Biochemist: How does a binder cover exposed hydrophobic side chains while also satisfying the charged groups around them? That is the problem at this site on a protein adenylyltransferase.

The target sequence is: MKTFQEIREILTENKEKIQGTYKVKKLGIFGSYVRGEQREDSDVDVLVTFEEPVSLLKLVNFENYLQDMTGTKMDVVPEKSIRPELRDIILDEVIYI

The starting minibinder, 92 residues long, is: SRALRARVRAAFDHVRGMPLTNPRAYKDAVKNLLRLLQALEARPDLSADDRRLIAEVLRYFDLNPADKVFEYLGGKDPDGDYNYVFVGPENQ

Modelled complex:
Amino acid sequence: MKTFQEIREILTENKEKIQGTYKVKKLGIFGSYVRGEQREDSDVDVLVTFEEPVSLLKLVNFENYLQDMTGTKMDVVPEKSIRPELRDIILDEVIYI
Amino acid sequence: SRALRARVRAAFDHVRGMPLTNPRAYKDAVKNLLRLLQALEARPDLSADDRRLIAEVLRYFDLNPADKVFEYLGGKDPDGDYNYVFVGPENQ
């Protein structure tokens, strides 16, 4: 099981490739990994904005891409999909790559 | 690719028939469909039926952008995990 810092390092090292291949505008990590509270079965929660809307197929393909890159299960969440009542909570803890 | 086309069709039917109550299960079903779809697309001997199924699947998901499919309800449970509730695809 990787730590937040290990995952952050991998994503940072590949940031230009991620943004170019998938047209990602912003990418951040939030949730249990950021807080150091992850369990063996925890996904890495990833907040994303794309330069333009993507289909669900493209979203899950991107999720698989990050999972293959990091060796860690990912749960990729588009920022626009967050309910308003959760937005402040997530945005207060997210660490952008 | 006839057998693989049948598997793609079955996975697509499964996704369309799922109860939209668990976003992780829905994503997992879509990932399985995507894996099979990519395997079909990679074959050199695509038939007209293969191409029609591929187009049908892609069109279905193009009508349902990711940011409109998921509605995340909220909060963290005591373990820090987020709970989600689907609205589901607007078109089927």
């Amino acid at each position: 099981m990787k730590t937040f810092q290990e995952i952050r390092e991998i994503l940072t090292e590949n940031k230009e490739k991620i943004q170019g291949t998938y047209k990602v505008k912003k990418l951040g990590i939030f949730g249990s990994y950021v807080r150091g509270e992850q369990r063996e079965d925890s996904d890495v929660d990833v907040l994303v904005t794309f330069e333009e809307p993507v289909s669900l197929l493209k979203l899950v393909n991107f999720e698989n891409y990050l999972q293959d890159m990091t060796g860690t299960k990912m749960d990729v969440v588009p920022e626009k999909s967050i309910r308003p009542e959760l937005r402040d909570i997530i945005l207060d803890e997210v660490i952008y790559i | 690719s006839r057998a693989l086309r049948a598997r793609v069709r079955a996975a697509f039917d499964h996704v369309r028939g799922m109860p939209l109550t668990n976003p992780r299960a829905y994503k997992d079903a879509v990932k399985n469909l995507l894996r099979l779809l990519q395997a079909l697309e990679a074959r050199p001997d695509l038939s007209a039926d293969d191409r029609r199924l591929i187009a049908e699947v892609l069109r279905y998901f193009d009508l349902n952008p990711a940011d409109k499919v998921f509605e995340y309800l909220g909060g963290k449970d005591p373990d820090g995990d987020y709970n989600y509730v689907f609205v589901g695809p607007e078109n089927q």

Structural biologist: Every structure and outcome here is a computed prediction, untested by experiment. Mutations are always in the binder, and each design is compared with the parent, the best design so far.

Biochemist: Take Q38L/F70R. Gln38 in helix 2 hydrogen-bonds to target Asn61, and Phe70 in strand 1 rests against target Leu56. How would you characterise the impact on the bound state?

Structural biologist: It is predicted to be destabilised, with no reliable pose. Leucine cannot make that hydrogen bond, and arginine puts charge beside a hydrocarbon; either could be responsible.

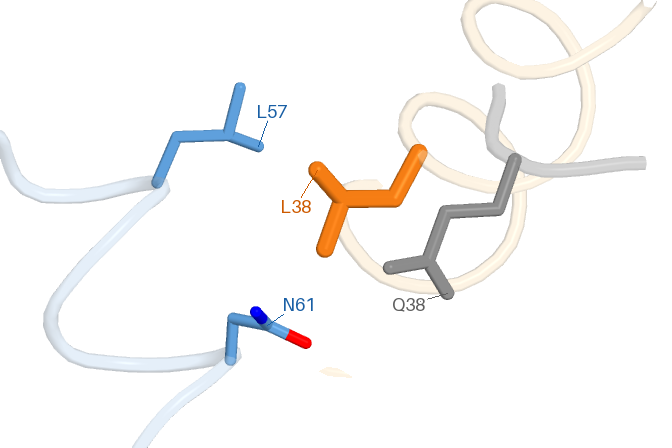
Q38L, with the old side chain in gray, the new in orange, and target Leu57 and Asn61 in blue. Each close-up shows one of several predicted models, with close polar atoms joined by dashes; the text counts only contacts that most of the models share.

Biochemist: D67E/L73K alters two loop residues. Asp67 grazes target Lys80 and Ser81, while Leu73 lies against target Arg83. Does this favour or disfavour binding?

Structural biologist: Neither, as modelled, so the parent stays. Glu67 settles against target Lys80, but Lys73 only brushes target Arg83 and Leu86. The gain and loss may cancel.

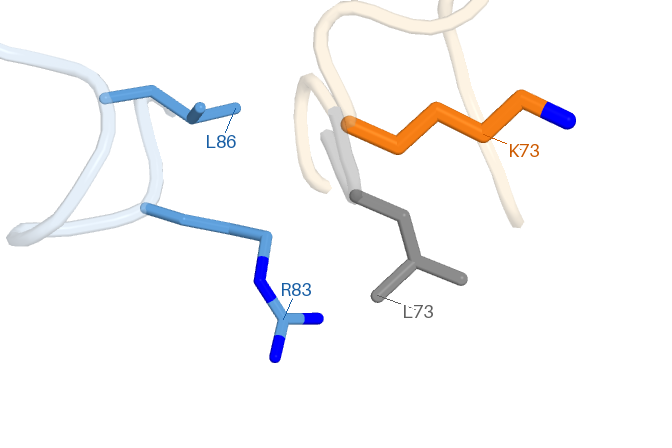
L73K beside target Arg83 and Leu86.

Biochemist: Is binding diminished in F61W/Y82A? Phe61 in helix 3 covers target Leu56 and Leu57; loop residue Tyr82 contacts target Phe30 and hydrogen-bonds to target Glu93.

Structural biologist: Yes, predicted binding is diminished, and the binder's placement becomes uncertain. Tryptophan may crowd the leucines, though alanine also removes a ring and a hydroxyl.

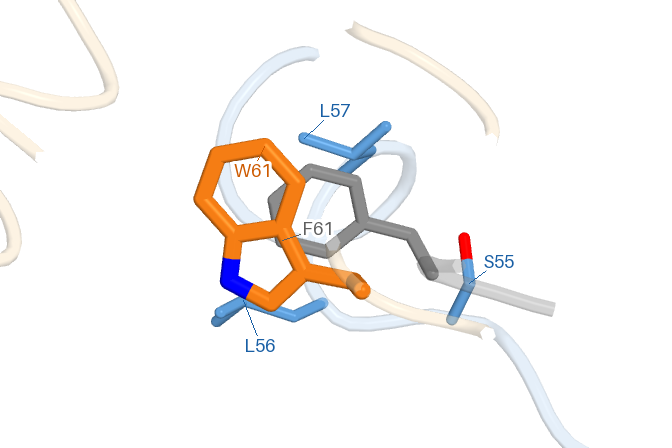
F61W with target Ser55, Leu56 and Leu57.

Biochemist: F61V/F70L replaces both phenylalanines touching target Leu56. Should it be considered a gain-of-binding variant?

Structural biologist: No, it is expected to lose binding, and no dependable pose emerges. Both replacements remain hydrophobic, suggesting that at least one position needs a ring's reach or shape.

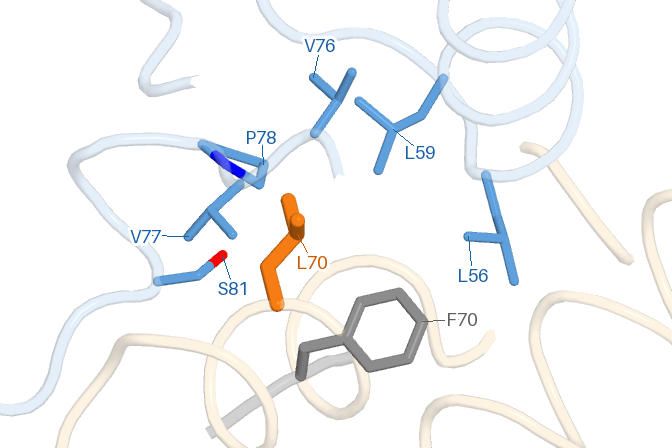
F70L laid onto the parent's pose, near target Leu56, Leu59 and Val76.

Biochemist: In the loops, Gly74 skims target Leu86, and Tyr82 meets target Phe30 and Glu93. Would G74P/Y82D make a stronger or weaker binder?

Structural biologist: Neither; computed binding is comparable. Pro74 now rests on target Leu86, while Asp82 finds no lasting partner. Either the tyrosine contributes little or the proline compensates.

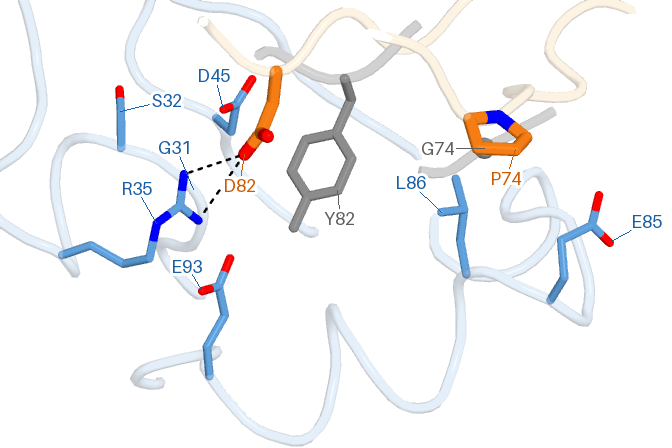
G74P/Y82D, with target residues including Arg35, Asp45, Leu86 and Glu93.

Biochemist: What does K27Y/L37M, in helix 2, do to the bound state? Lys27 forms salt bridges with target Glu63 and Asp75 and hydrogen-bonds to the backbone of target Val76. Leu37 hardly reaches target Leu57.

Structural biologist: The modelled bound state is destabilised, with no trustworthy pose. Losing the positive charge between two carboxylates is a plausible cause, although methionine's effect cannot be separated.

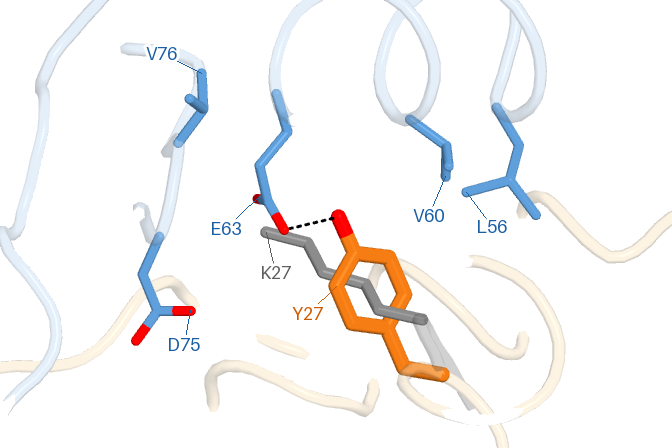
K27Y near target Glu63, Asp75 and Val76.

Biochemist: Consider N64Y/Y82S. Loop residue Asn64 lightly touches target Leu56, and Tyr82 still meets target Phe30 and Glu93. Is binding favoured or disfavoured?

Structural biologist: It is favoured in the prediction, and this becomes the parent. Tyr64 makes a backbone-to-backbone hydrogen bond with target Leu56, Ser82 hydrogen-bonds to target Asp45 and Asp75, and binder Tyr72 gains contact with target Phe30. A small hydroxyl group may suit the acids while leaving room for Tyr72, but neither mutation is isolated.

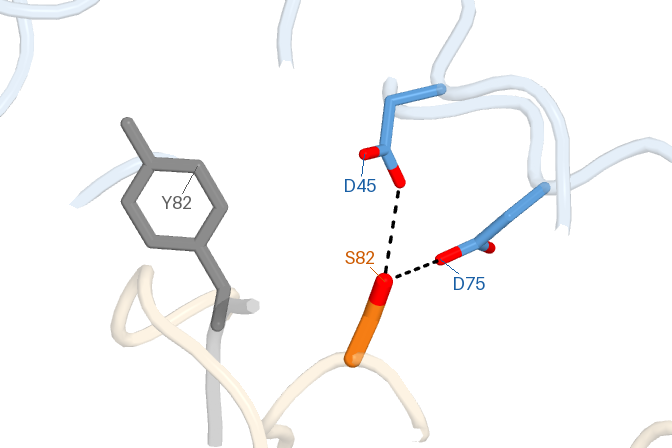
Y82S with target Asp45 and Asp75, the old binder laid onto the new pose.

Biochemist: Does Q38Y/S82H diminish binding? It replaces Gln38, hydrogen-bonded to target Asn61, and that serine between the target's aspartates.

Structural biologist: Yes, by prediction. Tyr38 lies against target Asn61 without the hydrogen bond, and His82 holds no steady contact. The lost polar bonds seem to outweigh gains elsewhere, including a salt bridge from binder Arg24 to target Asp75.

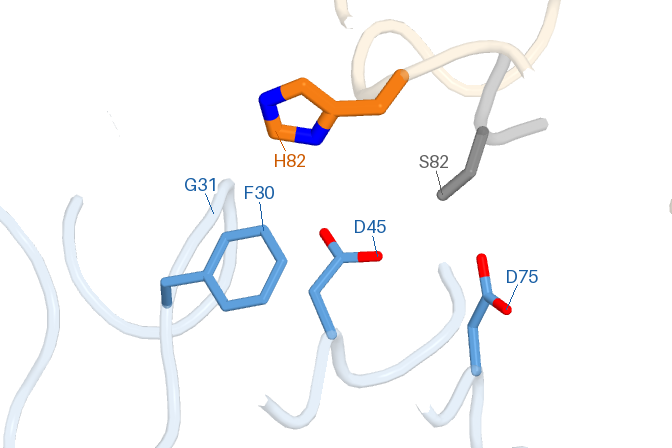
S82H with target Phe30, Gly31, Asp45 and Asp75.

Biochemist: Tyr72 in strand 1 nestles among target Phe30, Val77, Ile82 and Ile90, its backbone bonded to target Ser81. Loop residue Asp79 grazes target Arg39. Does Y72H/D79Y gain binding?

Structural biologist: No, the predicted loss is large, and the pose is unresolved. The smaller, more polar histidine probably fills that hydrophobic pocket poorly, though Tyr79 may contribute.

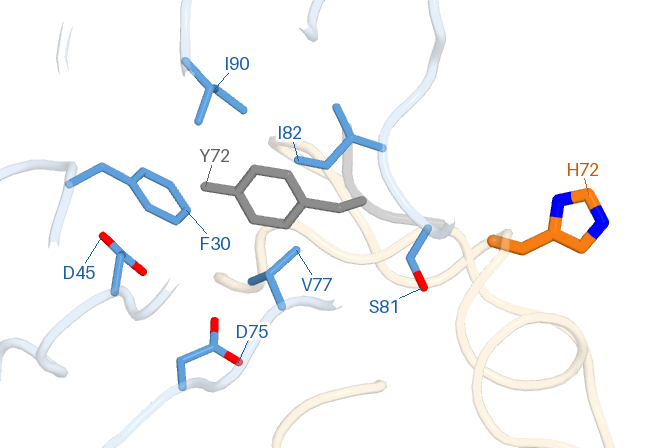
Y72H laid onto the parent's pose, among target Phe30, Val77, Ile82 and Ile90.

Biochemist: Would you call P65I/L73Q stronger or weaker? Loop residue Pro65 brushes target Val54, Ser55 and Leu56, and Leu73 leans on target Arg83.

Structural biologist: Neither; expected binding is much as before. Ile65 contacts target Leu56 and Leu57, and Gln73 hydrogen-bonds to target Arg83. However, binder Leu34, Phe61 and Tyr64 each lose a contact with those leucines, so the interface apparently trades one set of interactions for another.

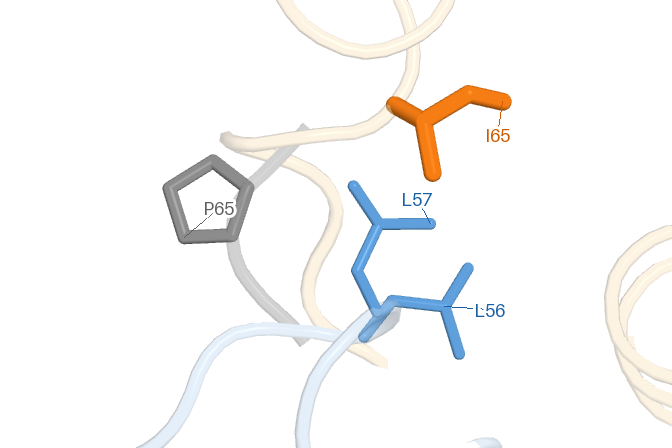
P65I with target Leu56 and Leu57, the old binder laid onto the new pose.

Biochemist: K27L/P65K changes that lightly engaged proline and the lysine bridging target Glu63 and Asp75. How does the bound state respond?

Structural biologist: It is computed to be less stable. Leu27 reaches target Leu56 but cannot form salt bridges, Lys65 remains peripheral, and binder Phe61 loses target Leu56. Hydrophobic contact looks a poor substitute for the charge pairing.

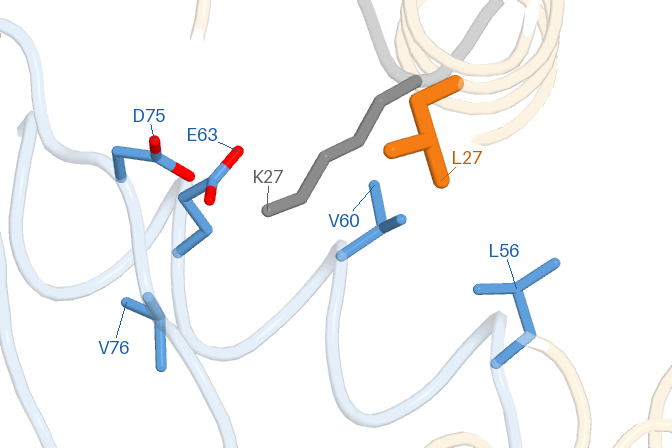
K27L near target Leu56, Glu63 and Asp75.

Biochemist: Arg35 in helix 2 hydrogen-bonds to target Asn64 and pairs with target Asp68. Tyr84 in strand 2 lies against target Asp75 and hydrogen-bonds to it. Is binding diminished in R35N/Y84K?

Structural biologist: Yes, greatly, in the prediction, leaving no credible pose. Asparagine lacks arginine's charge and reach, and lysine, although complementary to aspartate, may not replace a rigid ring and hydroxyl.

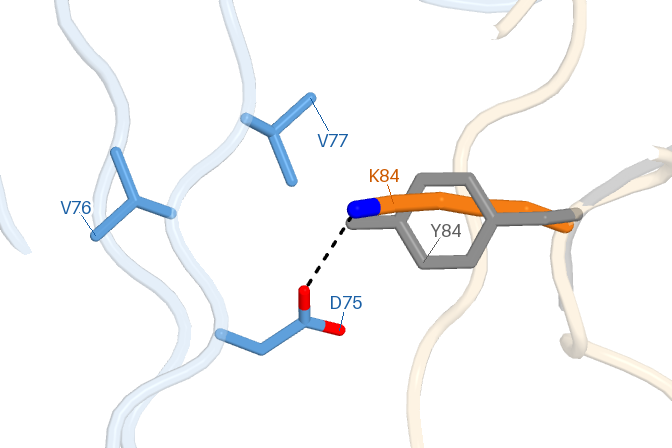
Y84K with target Asp75, Val76 and Val77.

Biochemist: Is R24E/L34Y a gain-of-binding variant? In helix 2, Arg24 forms a salt bridge with target Asp43, and Leu34 sits against target Leu57, Val60 and Asn61.

Structural biologist: No, it loses modelled binding. Glu24 has no stable partner. Tyr34 hydrogen-bonds to target Asn61 but gives up target Val60, and binder Gln38 loses its hydrogen bond. Charge reversal, added bulk or both could explain it.

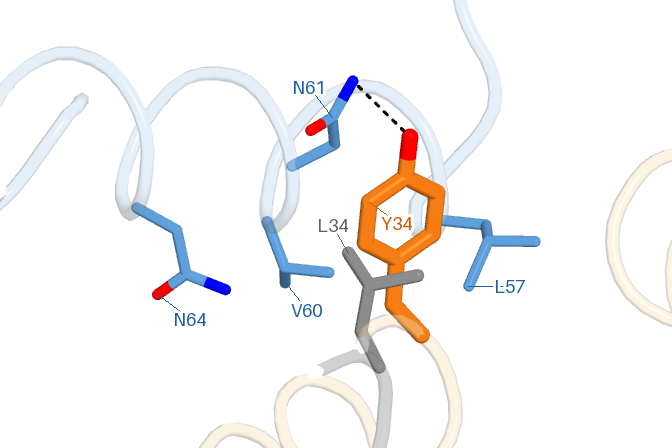
L34Y with target Leu57, Val60, Asn61 and Asn64.

Biochemist: L34A/Y64E trims the same leucine and replaces Tyr64, whose backbone bonds to target Leu56. Stronger or weaker?

Structural biologist: Far stronger, as predicted, and it becomes the parent. Ala34 and Glu64 only skim the target, and that backbone bond goes. Elsewhere, binder Lys31, Pro65 and Asp67 gain packing against target Glu63, Pro53 and Ser81, respectively. Less bulk may let the binder seat better, but the contacts do not fully explain so large a gain.

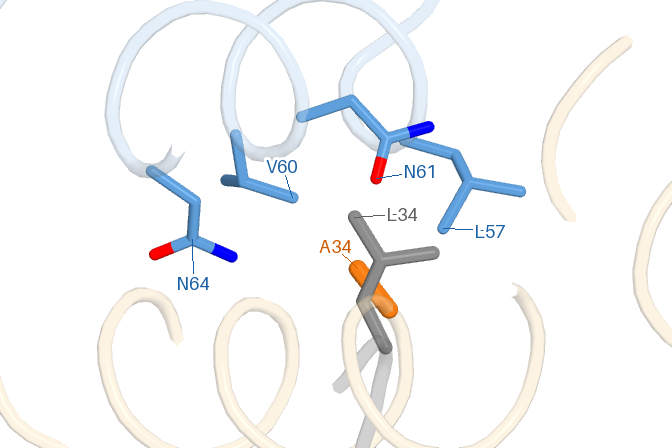
L34A with target Leu57, Val60, Asn61 and Asn64.

Biochemist: How would you describe the bound state with Y26A/Y84K? Tyr26 in helix 2 covers target Leu56, and Tyr84 still engages target Asp75.

Structural biologist: Strongly destabilised, according to the prediction. Neither replacement keeps a steady contact, the pose moves, and binder Phe70 leaves target Leu56. Both designs containing Y84K fare badly, which casts suspicion on it without isolating it.

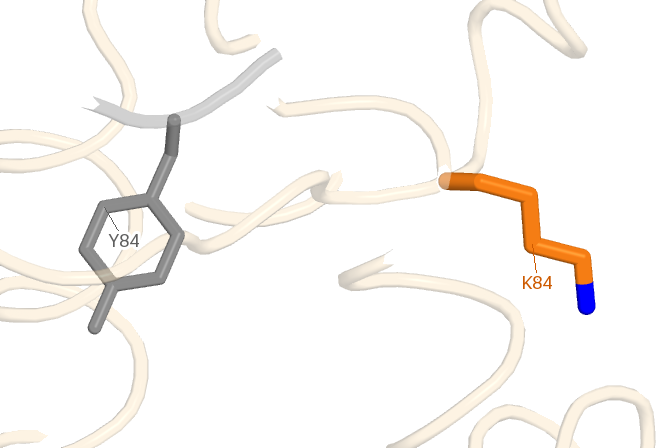
Y84K, with the old binder laid onto the new pose.

Biochemist: Asp67 now lies against target Lys80 and Ser81, and Glu71 in strand 1 forms a salt bridge with target Arg83. Does D67E/E71Q favour or disfavour binding?

Structural biologist: It is predicted to do neither. Glu67 keeps both contacts, and Gln71 stays against target Arg83 with a hydrogen bond, so a neutral polar partner seems sufficient there.

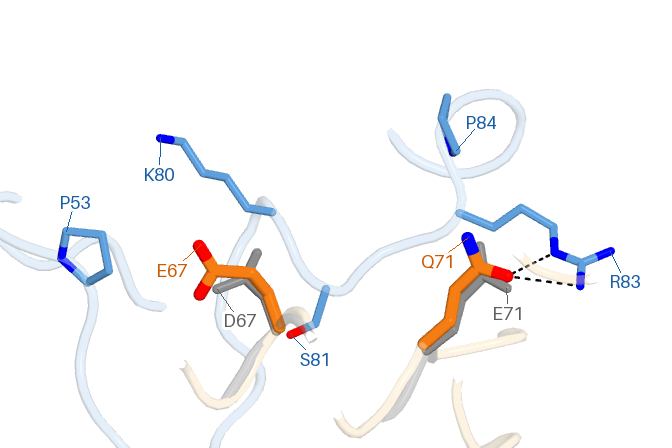
D67E/E71Q near target Lys80, Ser81 and Arg83.

Biochemist: Is binding reduced in K27L/P65R? In this parent, Lys27 touches target Val60 while bridging target Glu63 and Asp75, and Pro65 rests on target Pro53.

Structural biologist: Yes, computed binding falls sharply. Leu27 merely grazes target Leu56 and Val60, and Arg65 has no persistent contact. The binder shifts, and its Ala66 loses a backbone hydrogen bond to target Val54. Lost salt bridges probably matter, and removing proline may also loosen the loop.

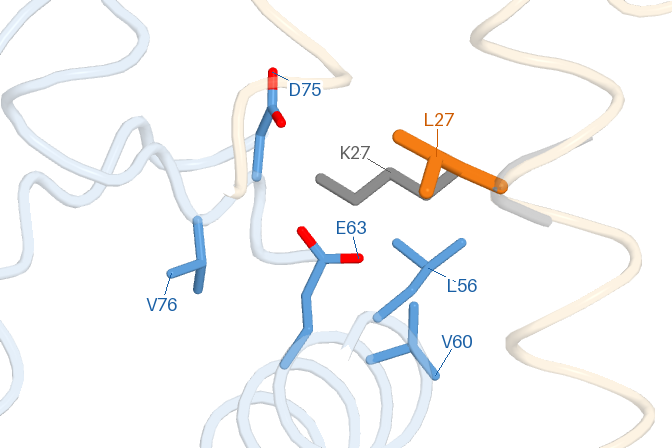
K27L near target Leu56, Val60, Glu63 and Asp75.

Biochemist: Which design ranks best overall?

Structural biologist: The one carrying L34A/N64E/Y82S relative to the start, with far better predicted binding and a confidently modelled interface.

Its sequence is: SRALRARVRAAFDHVRGMPLTNPRAYKDAVKNLARLLQALEARPDLSADDRRLIAEVLRYFDLEPADKVFEYLGGKDPDGDSNYVFVGPENQ

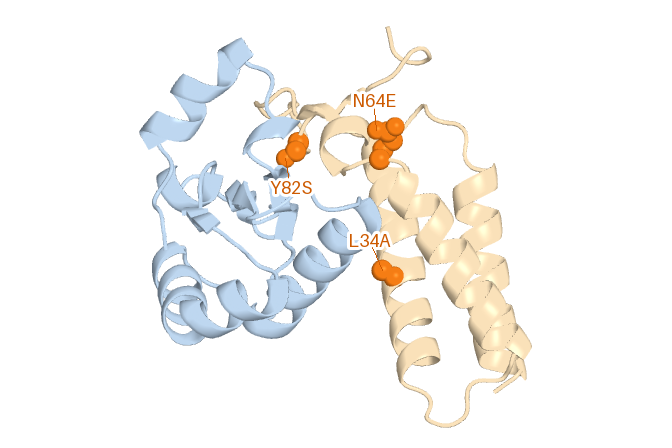
The final complex, with the target pale blue, the binder pale orange and side chains that differ from the start as orange spheres.

Biochemist: What does this target want from a binder?

Structural biologist: The predictions favour hydrophobic cover for target Leu56, Leu57 and Val60, supplied by binder Tyr26, Val30, Phe61 and Phe70, and a large aromatic at binder position 72 beside target Phe30. Backbone hydrogen bonds from binder Ala66 and Tyr72 accompany that packing.

Around it, they favour positive side chains at binder positions 24, 27, 31 and 35, facing target Asp43, Glu63, Asp68 and Asp75, with hydroxyls from binder Ser82 and Tyr84 also meeting the acids. A small residue at 34 is favoured together with glutamate at 64, while binder positions 67, 71 and 73 tolerate some variation.

Because the mutations come in pairs, individual preferences remain inferences. Still, the predictions argue against removing the binder's positive charges at 24, 27 or 35, adding bulk at 34, or replacing its rings at 26, 61, 70, 72 and 84.